# Nanobody design against a DUF3055 family protein

Target, a DUF3055 family protein (possibly a single domain of it): MMNTHAQEMIRESENKEIHLKMIEFNVRGNDVVATFLYEDLFEAEDVHLAPRPKDPMFLHVDDLEEITEALDEKGIAYHIRNDEFI

Starting binder, a nanobody (VHH): DVQLVESGGGLVQPGGSLRLSCAASGFTFSLWVVGWFRQAPGKEREFIGSISQFGRKTFYAVSEKGRFTISRDNSKNTLYLQMNSLRPEDTAVYYCAAGNEPYHESDYDYWGQGTLVTVSS

Modelled complex:
Amino acid sequence: MMNTHAQEMIRESENKEIHLKMIEFNVRGNDVVATFLYEDLFEAEDVHLAPRPKDPMFLHVDDLEEITEALDEKGIAYHIRNDEFI
Amino acid sequence: DVQLVESGGGLVQPGGSLRLSCAASGFTFSLWVVGWFRQAPGKEREFIGSISQFGRKTFYAVSEKGRFTISRDNSKNTLYLQMNSLRPEDTAVYYCAAGNEPYHESDYDYWGQGTLVTVSS
Repeated sequence: MMNTHAQEMIRESENKEIHLKMIEFNVRGNDVVATFLYEDLFEAEDVHLAPRPKDPMFLHVDDLEEITEALDEKGIAYHIRNDEFI
Repeated sequence: DVQLVESGGGLVQPGGSLRLSCAASGFTFSLWVVGWFRQAPGKEREFIGSISQFGRKTFYAVSEKGRFTISRDNSKNTLYLQMNSLRPEDTAVYYCAAGNEPYHESDYDYWGQGTLVTVSS
């Protein structure tokens, strides 16, 4: 069974209305914040129908290998940024 | 106390082989991109290749012709560079480095002191 966070990320990558560019994982100690970065949308249309970017997800560092493995399998772009030793 | 310590450099004849090691400590090794660079006398430091976090992807300089193989062993916190068919132009100081992105020197935050490889008859 796939990690629940990975399932959410894959679902967002399949969103037809707003195009996910990449996921940025910011690692600090044992905590990870996943931020969703999208391709630009140049036309401001009816805001009631406009798709909304997904809010950041909060993860534990121990899940990161499993999550990123699932993203790699699906071809979803991501970056991991560390400040564990600052 | 982040440390990267290269070893395995030395004098080798053309056509020979050499395996460099980089021992890492003071950080969670698997969470970092790790890679090799080299700097020949009078030249700018150049990228050789790197391995992604968790070790699933390898990246090599466009100019790399397949004589060098990069690997990592996360259980030993060690990065390796296997160099085959060595030539005099491979003479350089070889550096290991850790960072967040695979290609550019500016994306690497931690550096070893380097190990000298001399390829000469």

Residues are numbered sequentially along each chain, without an antibody numbering scheme. All structures and effects here come from a structure prediction model, and real binding may differ.

## The site

The site combines a helical face (target V61 to D72), a strand (target Y78 to N82), the tail after it (target E84 to I86) and a loop at target G29 and N30.

The starting binder's CDR2 lies along the helix. Its F54 rests on target L64, E65 and I80, while its R56 and K57 both pair with target D72. Binder Q53, N100 and E101 hydrogen-bond along the strand. In CDR1, L31 sits against target V61, and W32 against target N82.

## CDR2 and the acidic helix

Step 1 is R56->S, and predicted binding is weaker. The arginine lies across target T68 and E69, hydrogen-bonds to T68 and forms a salt bridge with target D72. Serine offers only a hydrogen bond to D72, and binder K57 loses its own bridge to that residue. A short, neutral side chain seems a poor match for this acidic surface.

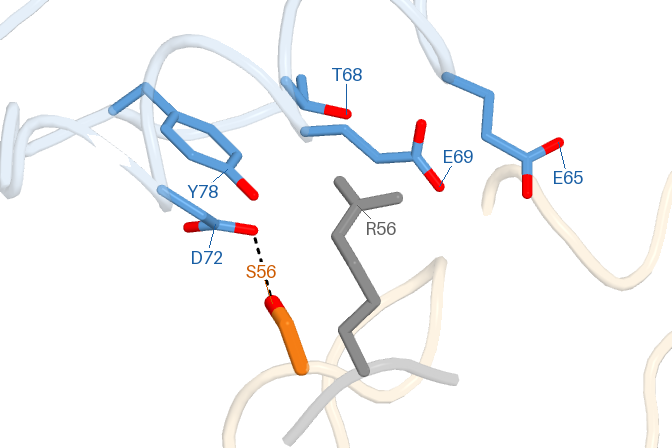
R56->S beside target T68, E69 and D72, with the old side chain gray, the new one orange and target residues blue. Dashes in these pictures mark polar contacts in a single prediction; only those that persist from model to model count as bonds in the text.

Step 2, R56->K, is also predicted to impair binding. Lysine keeps the salt bridge with target D72 and hydrogen-bonds to target T68 and Y78. However, the packing along the helix goes, and binder K57 again parts from D72. Positive charge alone apparently cannot replace arginine's broad, flat end. The starting design remains the running best.

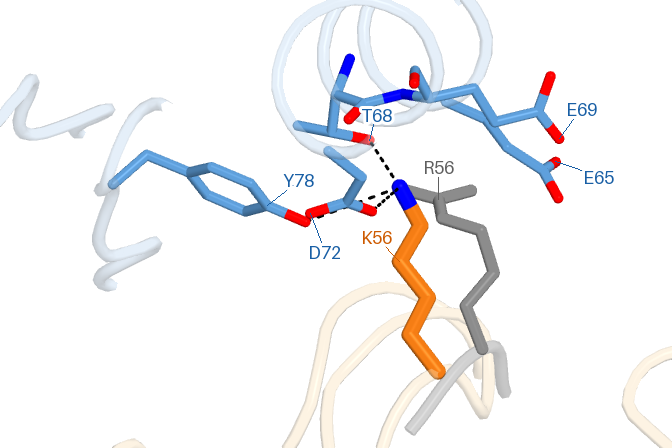
R56->K with target T68, E69, D72 and Y78.

## CDR1 and CDR3 at the rim

With S30->R in step 3, predicted binding is stronger. This CDR1 serine has no lasting contact with the target, whereas arginine reaches target D62 and forms a salt bridge. The likely benefit is a long, positive side chain within range of an acidic group that serine cannot reach. R30 is carried forward.

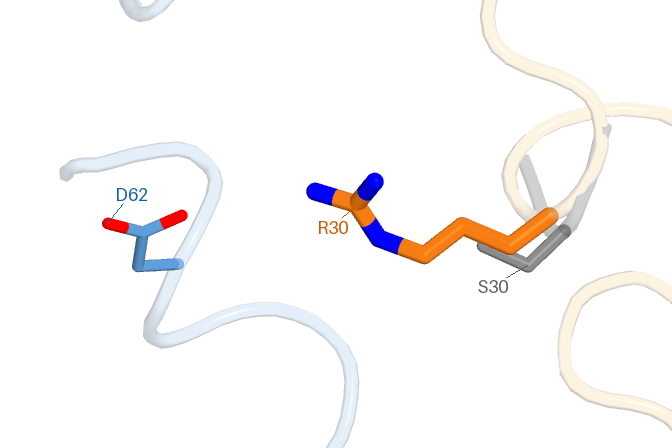
S30->R next to target D62.

Step 4 tries D109->G in CDR3 and leaves predicted binding about the same. Neither the aspartate nor the glycine touches the target consistently, so there appears to be little to lose or gain here in this design. The running best keeps D109.

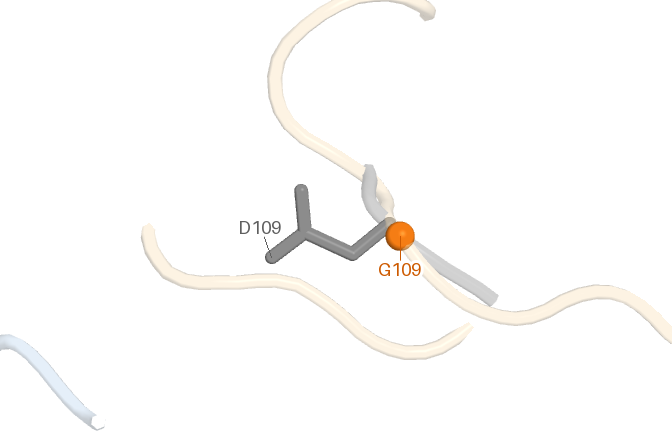
D109->G, with no target residue near enough to be drawn.

In step 5, Y110->G is predicted to improve binding. The tyrosine only grazes target E84, and the glycine only grazes target F85. The new contacts arise nearby: binder W32 and D109 settle against F85, and binder N100 against target R81. Removing the bulky ring may let the target's tail and CDR3 fit together more closely. G110 joins the running best.

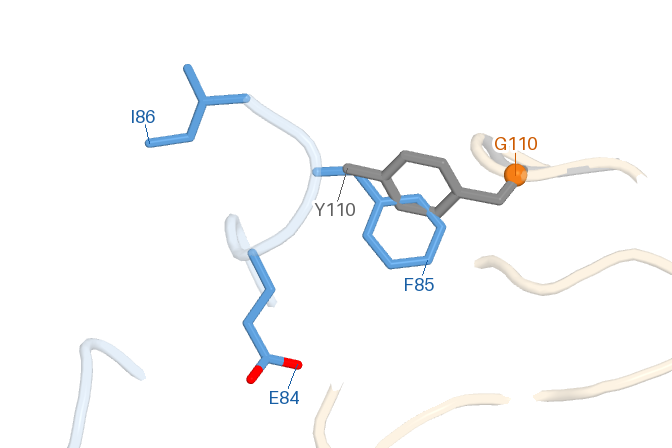
Y110->G near target E84, F85 and I86.

Step 6 makes the CDR1 substitution T28->H, for which predicted binding is weaker. In the running best, threonine hydrogen-bonds to target E84 through both backbone and side chain. Histidine retains those bonds and packs against E84, as binder F27 now does too. Further away, binder Q53 loses its hydrogen bond to the backbone of target I80. That loss may matter, since the local contacts do not explain the result. The histidine is not kept.

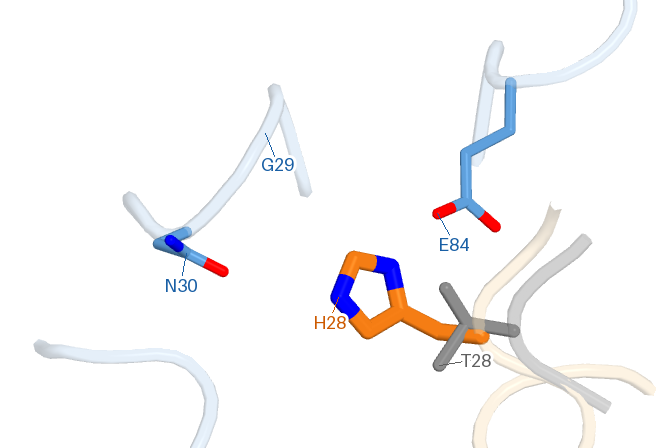
T28->H with target G29, N30 and E84.

## CDR2 between helix and strand

Predicted binding is much weaker after step 7, F54->N. The phenylalanine ring rests on target L64 and E65. Asparagine gives up that packing and hydrogen-bonds to target D72 instead. Its neighbours are affected too: binder Q53 loses its bond to the backbone of target I80, and binder R56 comes away from target T68. The ring probably both covers a nonpolar patch and holds CDR2 in position.

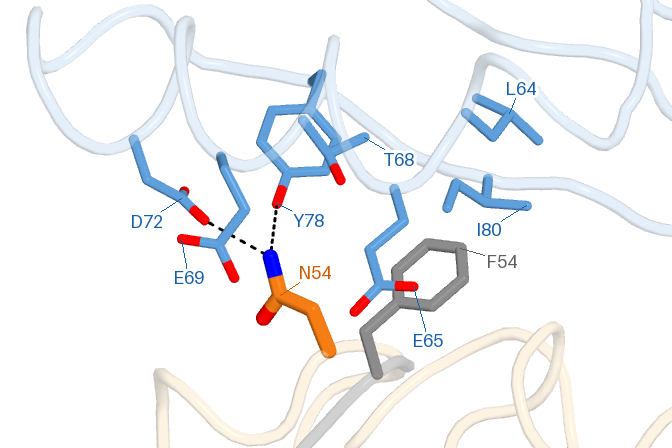
F54->N among target L64, E65, T68, D72 and I80.

Step 8, F54->K, is likewise predicted to impair binding greatly. Lysine leaves target L64 and E65, lies against and hydrogen-bonds to target T68, and pairs with target E69. Salt bridges also appear from binder R56 to target E69 and from binder E101 to target R81. Meanwhile, binder L31 and Q53 lose their packing on target V61 and I80, respectively. Exposed charge pairs compete with water, which may be why they fail to make up for the nonpolar contact. F54 stays.

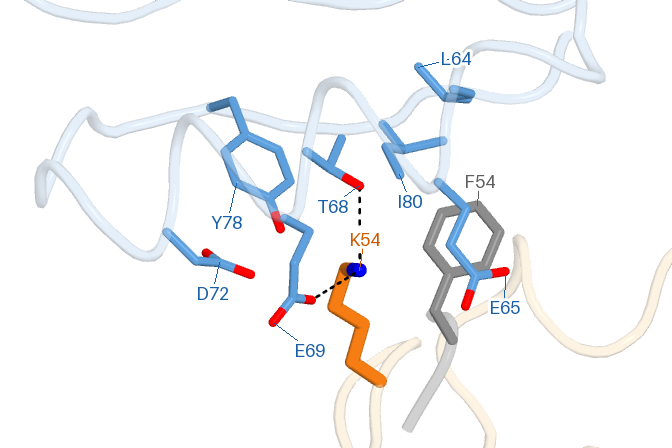
F54->K among target L64, E65, T68 and E69.

## CDR1 and CDR3 around the target's loop and tail

Step 9 introduces T28->R, and predicted binding is stronger. The threonine's hydrogen bonds to target E84 give way to bonds from arginine to target N30 and to the backbone of target G29 and I86. Arginine is long and can donate hydrogen bonds in several directions, which plausibly lets it link the loop to the tail. R28 is carried forward with R30 and G110.

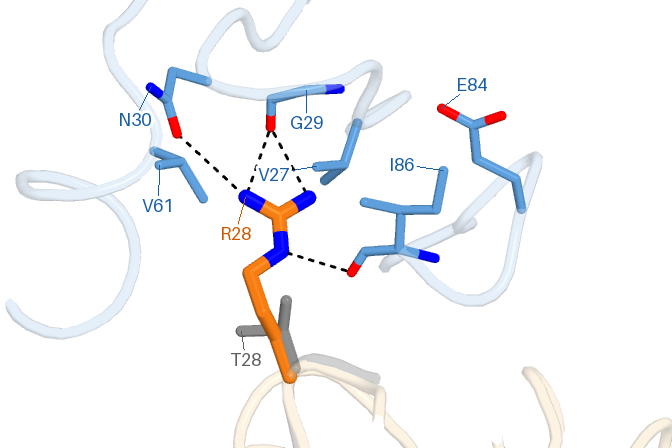
T28->R with target G29, N30, E84 and I86.

L31->N, in step 10, is predicted to impair binding. The backbone hydrogen bond to target N82 survives, but the leucine's contact with target V61 does not. Binder R30 gains a salt bridge with target E65, while binder R28, Q53 and R56 each lose part of their hold. Asparagine is close to leucine in size, so its polarity is the likelier problem beside a valine. The running best retains L31.

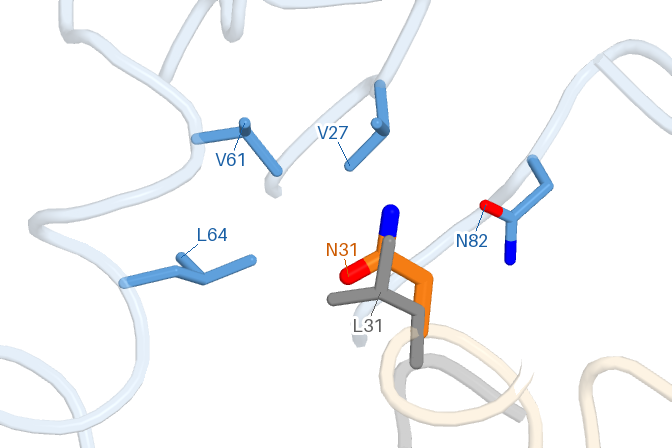
L31->N near target V61, L64 and N82.

For step 11, R28->I, predicted binding is weaker. Isoleucine merely brushes target G29 and N30, and its side chain cannot make any of the arginine's hydrogen bonds to the loop and tail. Binder R30 recovers its salt bridge with target D62, which has lapsed in the running best, but this does not seem to compensate. R28 stays.

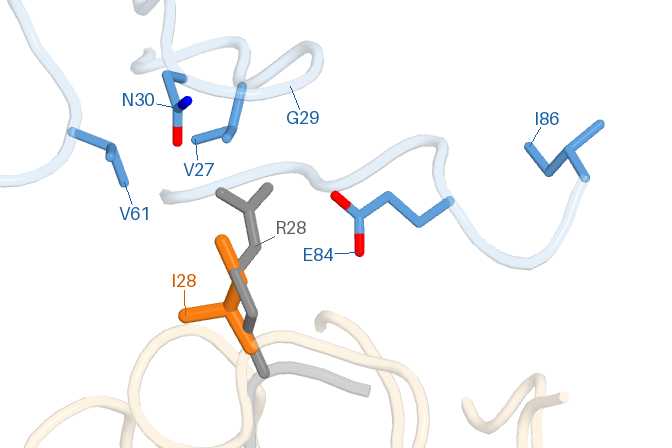
R28->I beside target G29, N30 and I86.

Step 12 is F27->V, which is predicted to impair binding severely. The phenylalanine lies against target F85, and the valine touches both F85 and target E84. Binder W32 gains a hydrogen bond to E84, while binder N100 loses one to target N82. These shifts hardly account for so large an effect. The aromatic ring may also support the shape of CDR1, as it often does in antibody domains. The substitution is dropped.

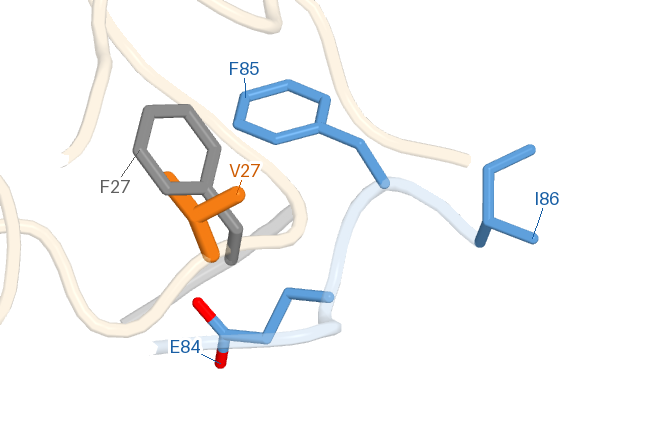
F27->V with target E84, F85 and I86.

Predicted binding is essentially unchanged by A98->T in step 13. The alanine, at the base of CDR3, touches target F85, whereas threonine makes no persistent contact. This small contact looks dispensable, perhaps because other binder residues still surround F85. The running best keeps A98.

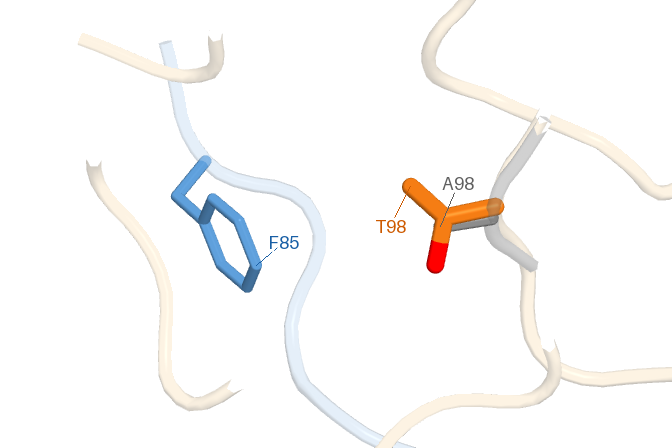
A98->T next to target F85.

In step 14, W32->S, predicted binding is weaker. Tryptophan spans target N82, E84 and F85, while serine reaches only F85. Binder L31 and N100 lose hydrogen bonds to N82, and binder R28 trades its bond to target N30 for contacts with target D83 and E84. The broad indole ring probably helps seat the junction of strand and tail, so that its neighbours can bond there. W32 is retained.

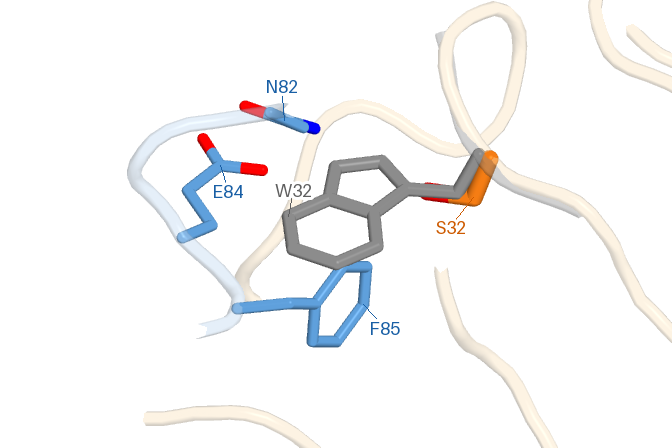
W32->S with target N82, E84 and F85.

Step 15, G110->P, is predicted to impair binding. Glycine is only in glancing contact with target F85, and proline has no stable contact at all. Binder A98 and D109 both come off F85, and binder F54 comes off target I80. Proline restricts the backbone, and both it and tyrosine fare worse than glycine, which suggests that this position needs room or flexibility. G110 stays.

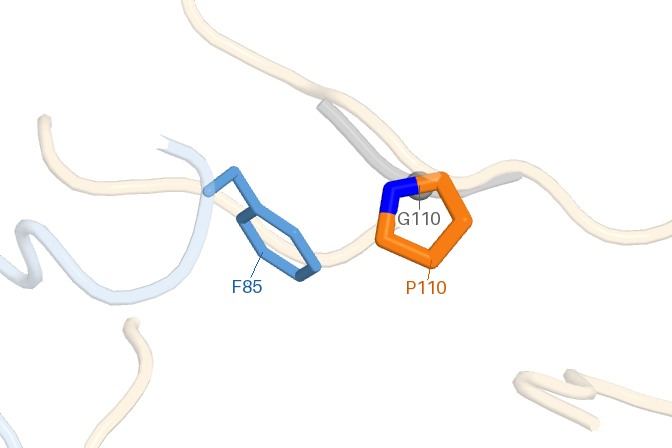
G110->P near target F85.

## Charged side chains at the helix and loop

With R56->L in step 16, predicted binding is weaker. Leucine preserves the packing on target T68 and E69 but cannot form the hydrogen bond to T68 or the salt bridge with target D72. This complements step 2, where lysine supplies polar contacts without the packing. The position appears to need both, and the running best keeps arginine.

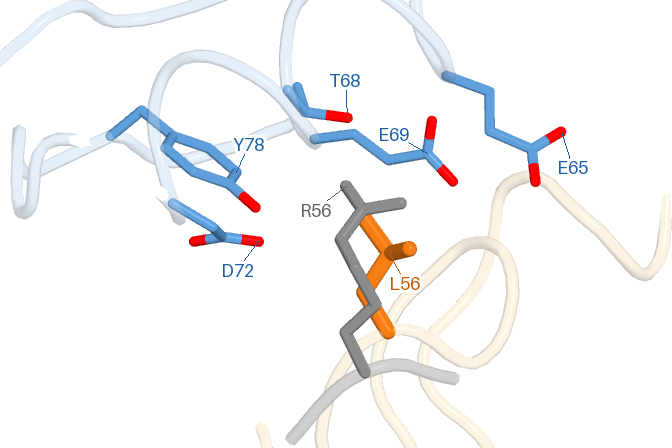
R56->L beside target T68, E69 and D72.

Step 17 tries R28->Y, and predicted binding is far weaker. Tyrosine still hydrogen-bonds to target N30, but the bonds to the backbone of target G29 and I86 disappear, and binder A98 loses touch with target F85. Lost hydrogen bonds alone do not explain the size of the drop, since isoleucine makes none and costs less. A rigid ring may be harder to accommodate between loop and tail. R28 is kept.

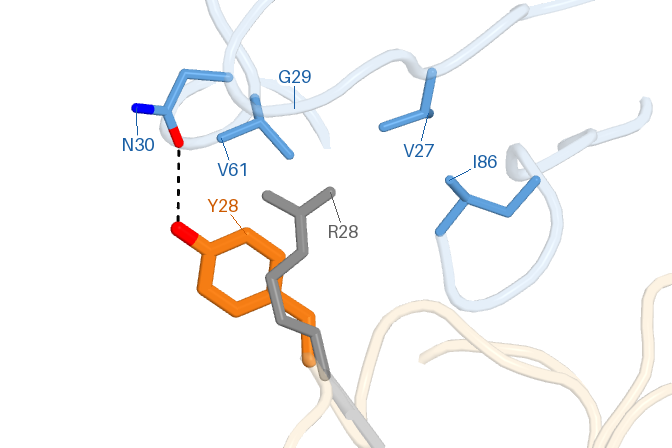
R28->Y with target G29, N30 and I86.

K57->E, in step 18, is predicted to impair binding. Lysine forms a salt bridge with target D72, whereas glutamate finds no steady partner. Reversing the charge removes that pairing and probably adds repulsion from the acidic helix. K57 remains in place.

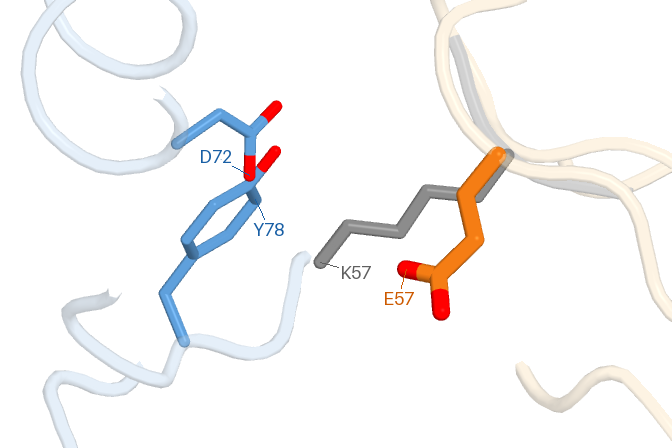
K57->E near target D72 and Y78.

## The whole interface

The best design overall is T28->R/S30->R/Y110->G, reached at step 9. Its predicted binding is much stronger than that of the starting design, and confidence in the modelled interface is moderate.

Final sequence: DVQLVESGGGLVQPGGSLRLSCAASGFRFRLWVVGWFRQAPGKEREFIGSISQFGRKTFYAVSEKGRFTISRDNSKNTLYLQMNSLRPEDTAVYYCAAGNEPYHESDYDGWGQGTLVTVSS

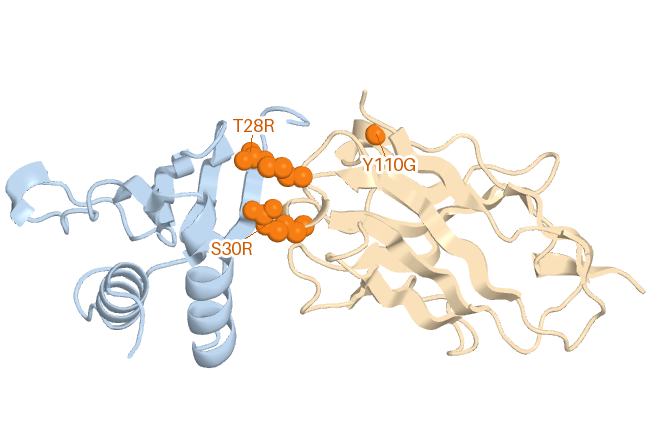
The final complex, with the target pale blue, the binder pale orange and the side chains that differ from the start as orange spheres.

On the target's helix, the predictions favor nonpolar side chains flanked by positive charge. Binder F54 covers target L64, E65 and nearby I80, and binder L31 covers target V61. Binder R56 and K57 pair with target D72, with the arginine also packing along the helix. Binder R30 is favored when introduced, although its salt bridge with target D62 is not a steady feature of the final model. Binder Q53, N100 and E101 hydrogen-bond along the strand, but no step tests alternatives to them.

At the target's loop and tail, the predictions favor arginine at binder position 28 to reach backbone groups, and large aromatic side chains at 27 and 32 against target F85. Glycine is preferred at binder position 110, where it seems to let its neighbours close around the tail.

The changes to avoid in the binder, as predicted, are polar or charged replacements for F54, a polar one for L31, smaller side chains at 27 or 32, replacements for R28 or R56, an acidic residue at 57, and bulk or rigidity at 110. Extra hydrogen bonds or salt bridges are not expected to help if they come at the cost of the packing at binder positions 31, 32 and 54.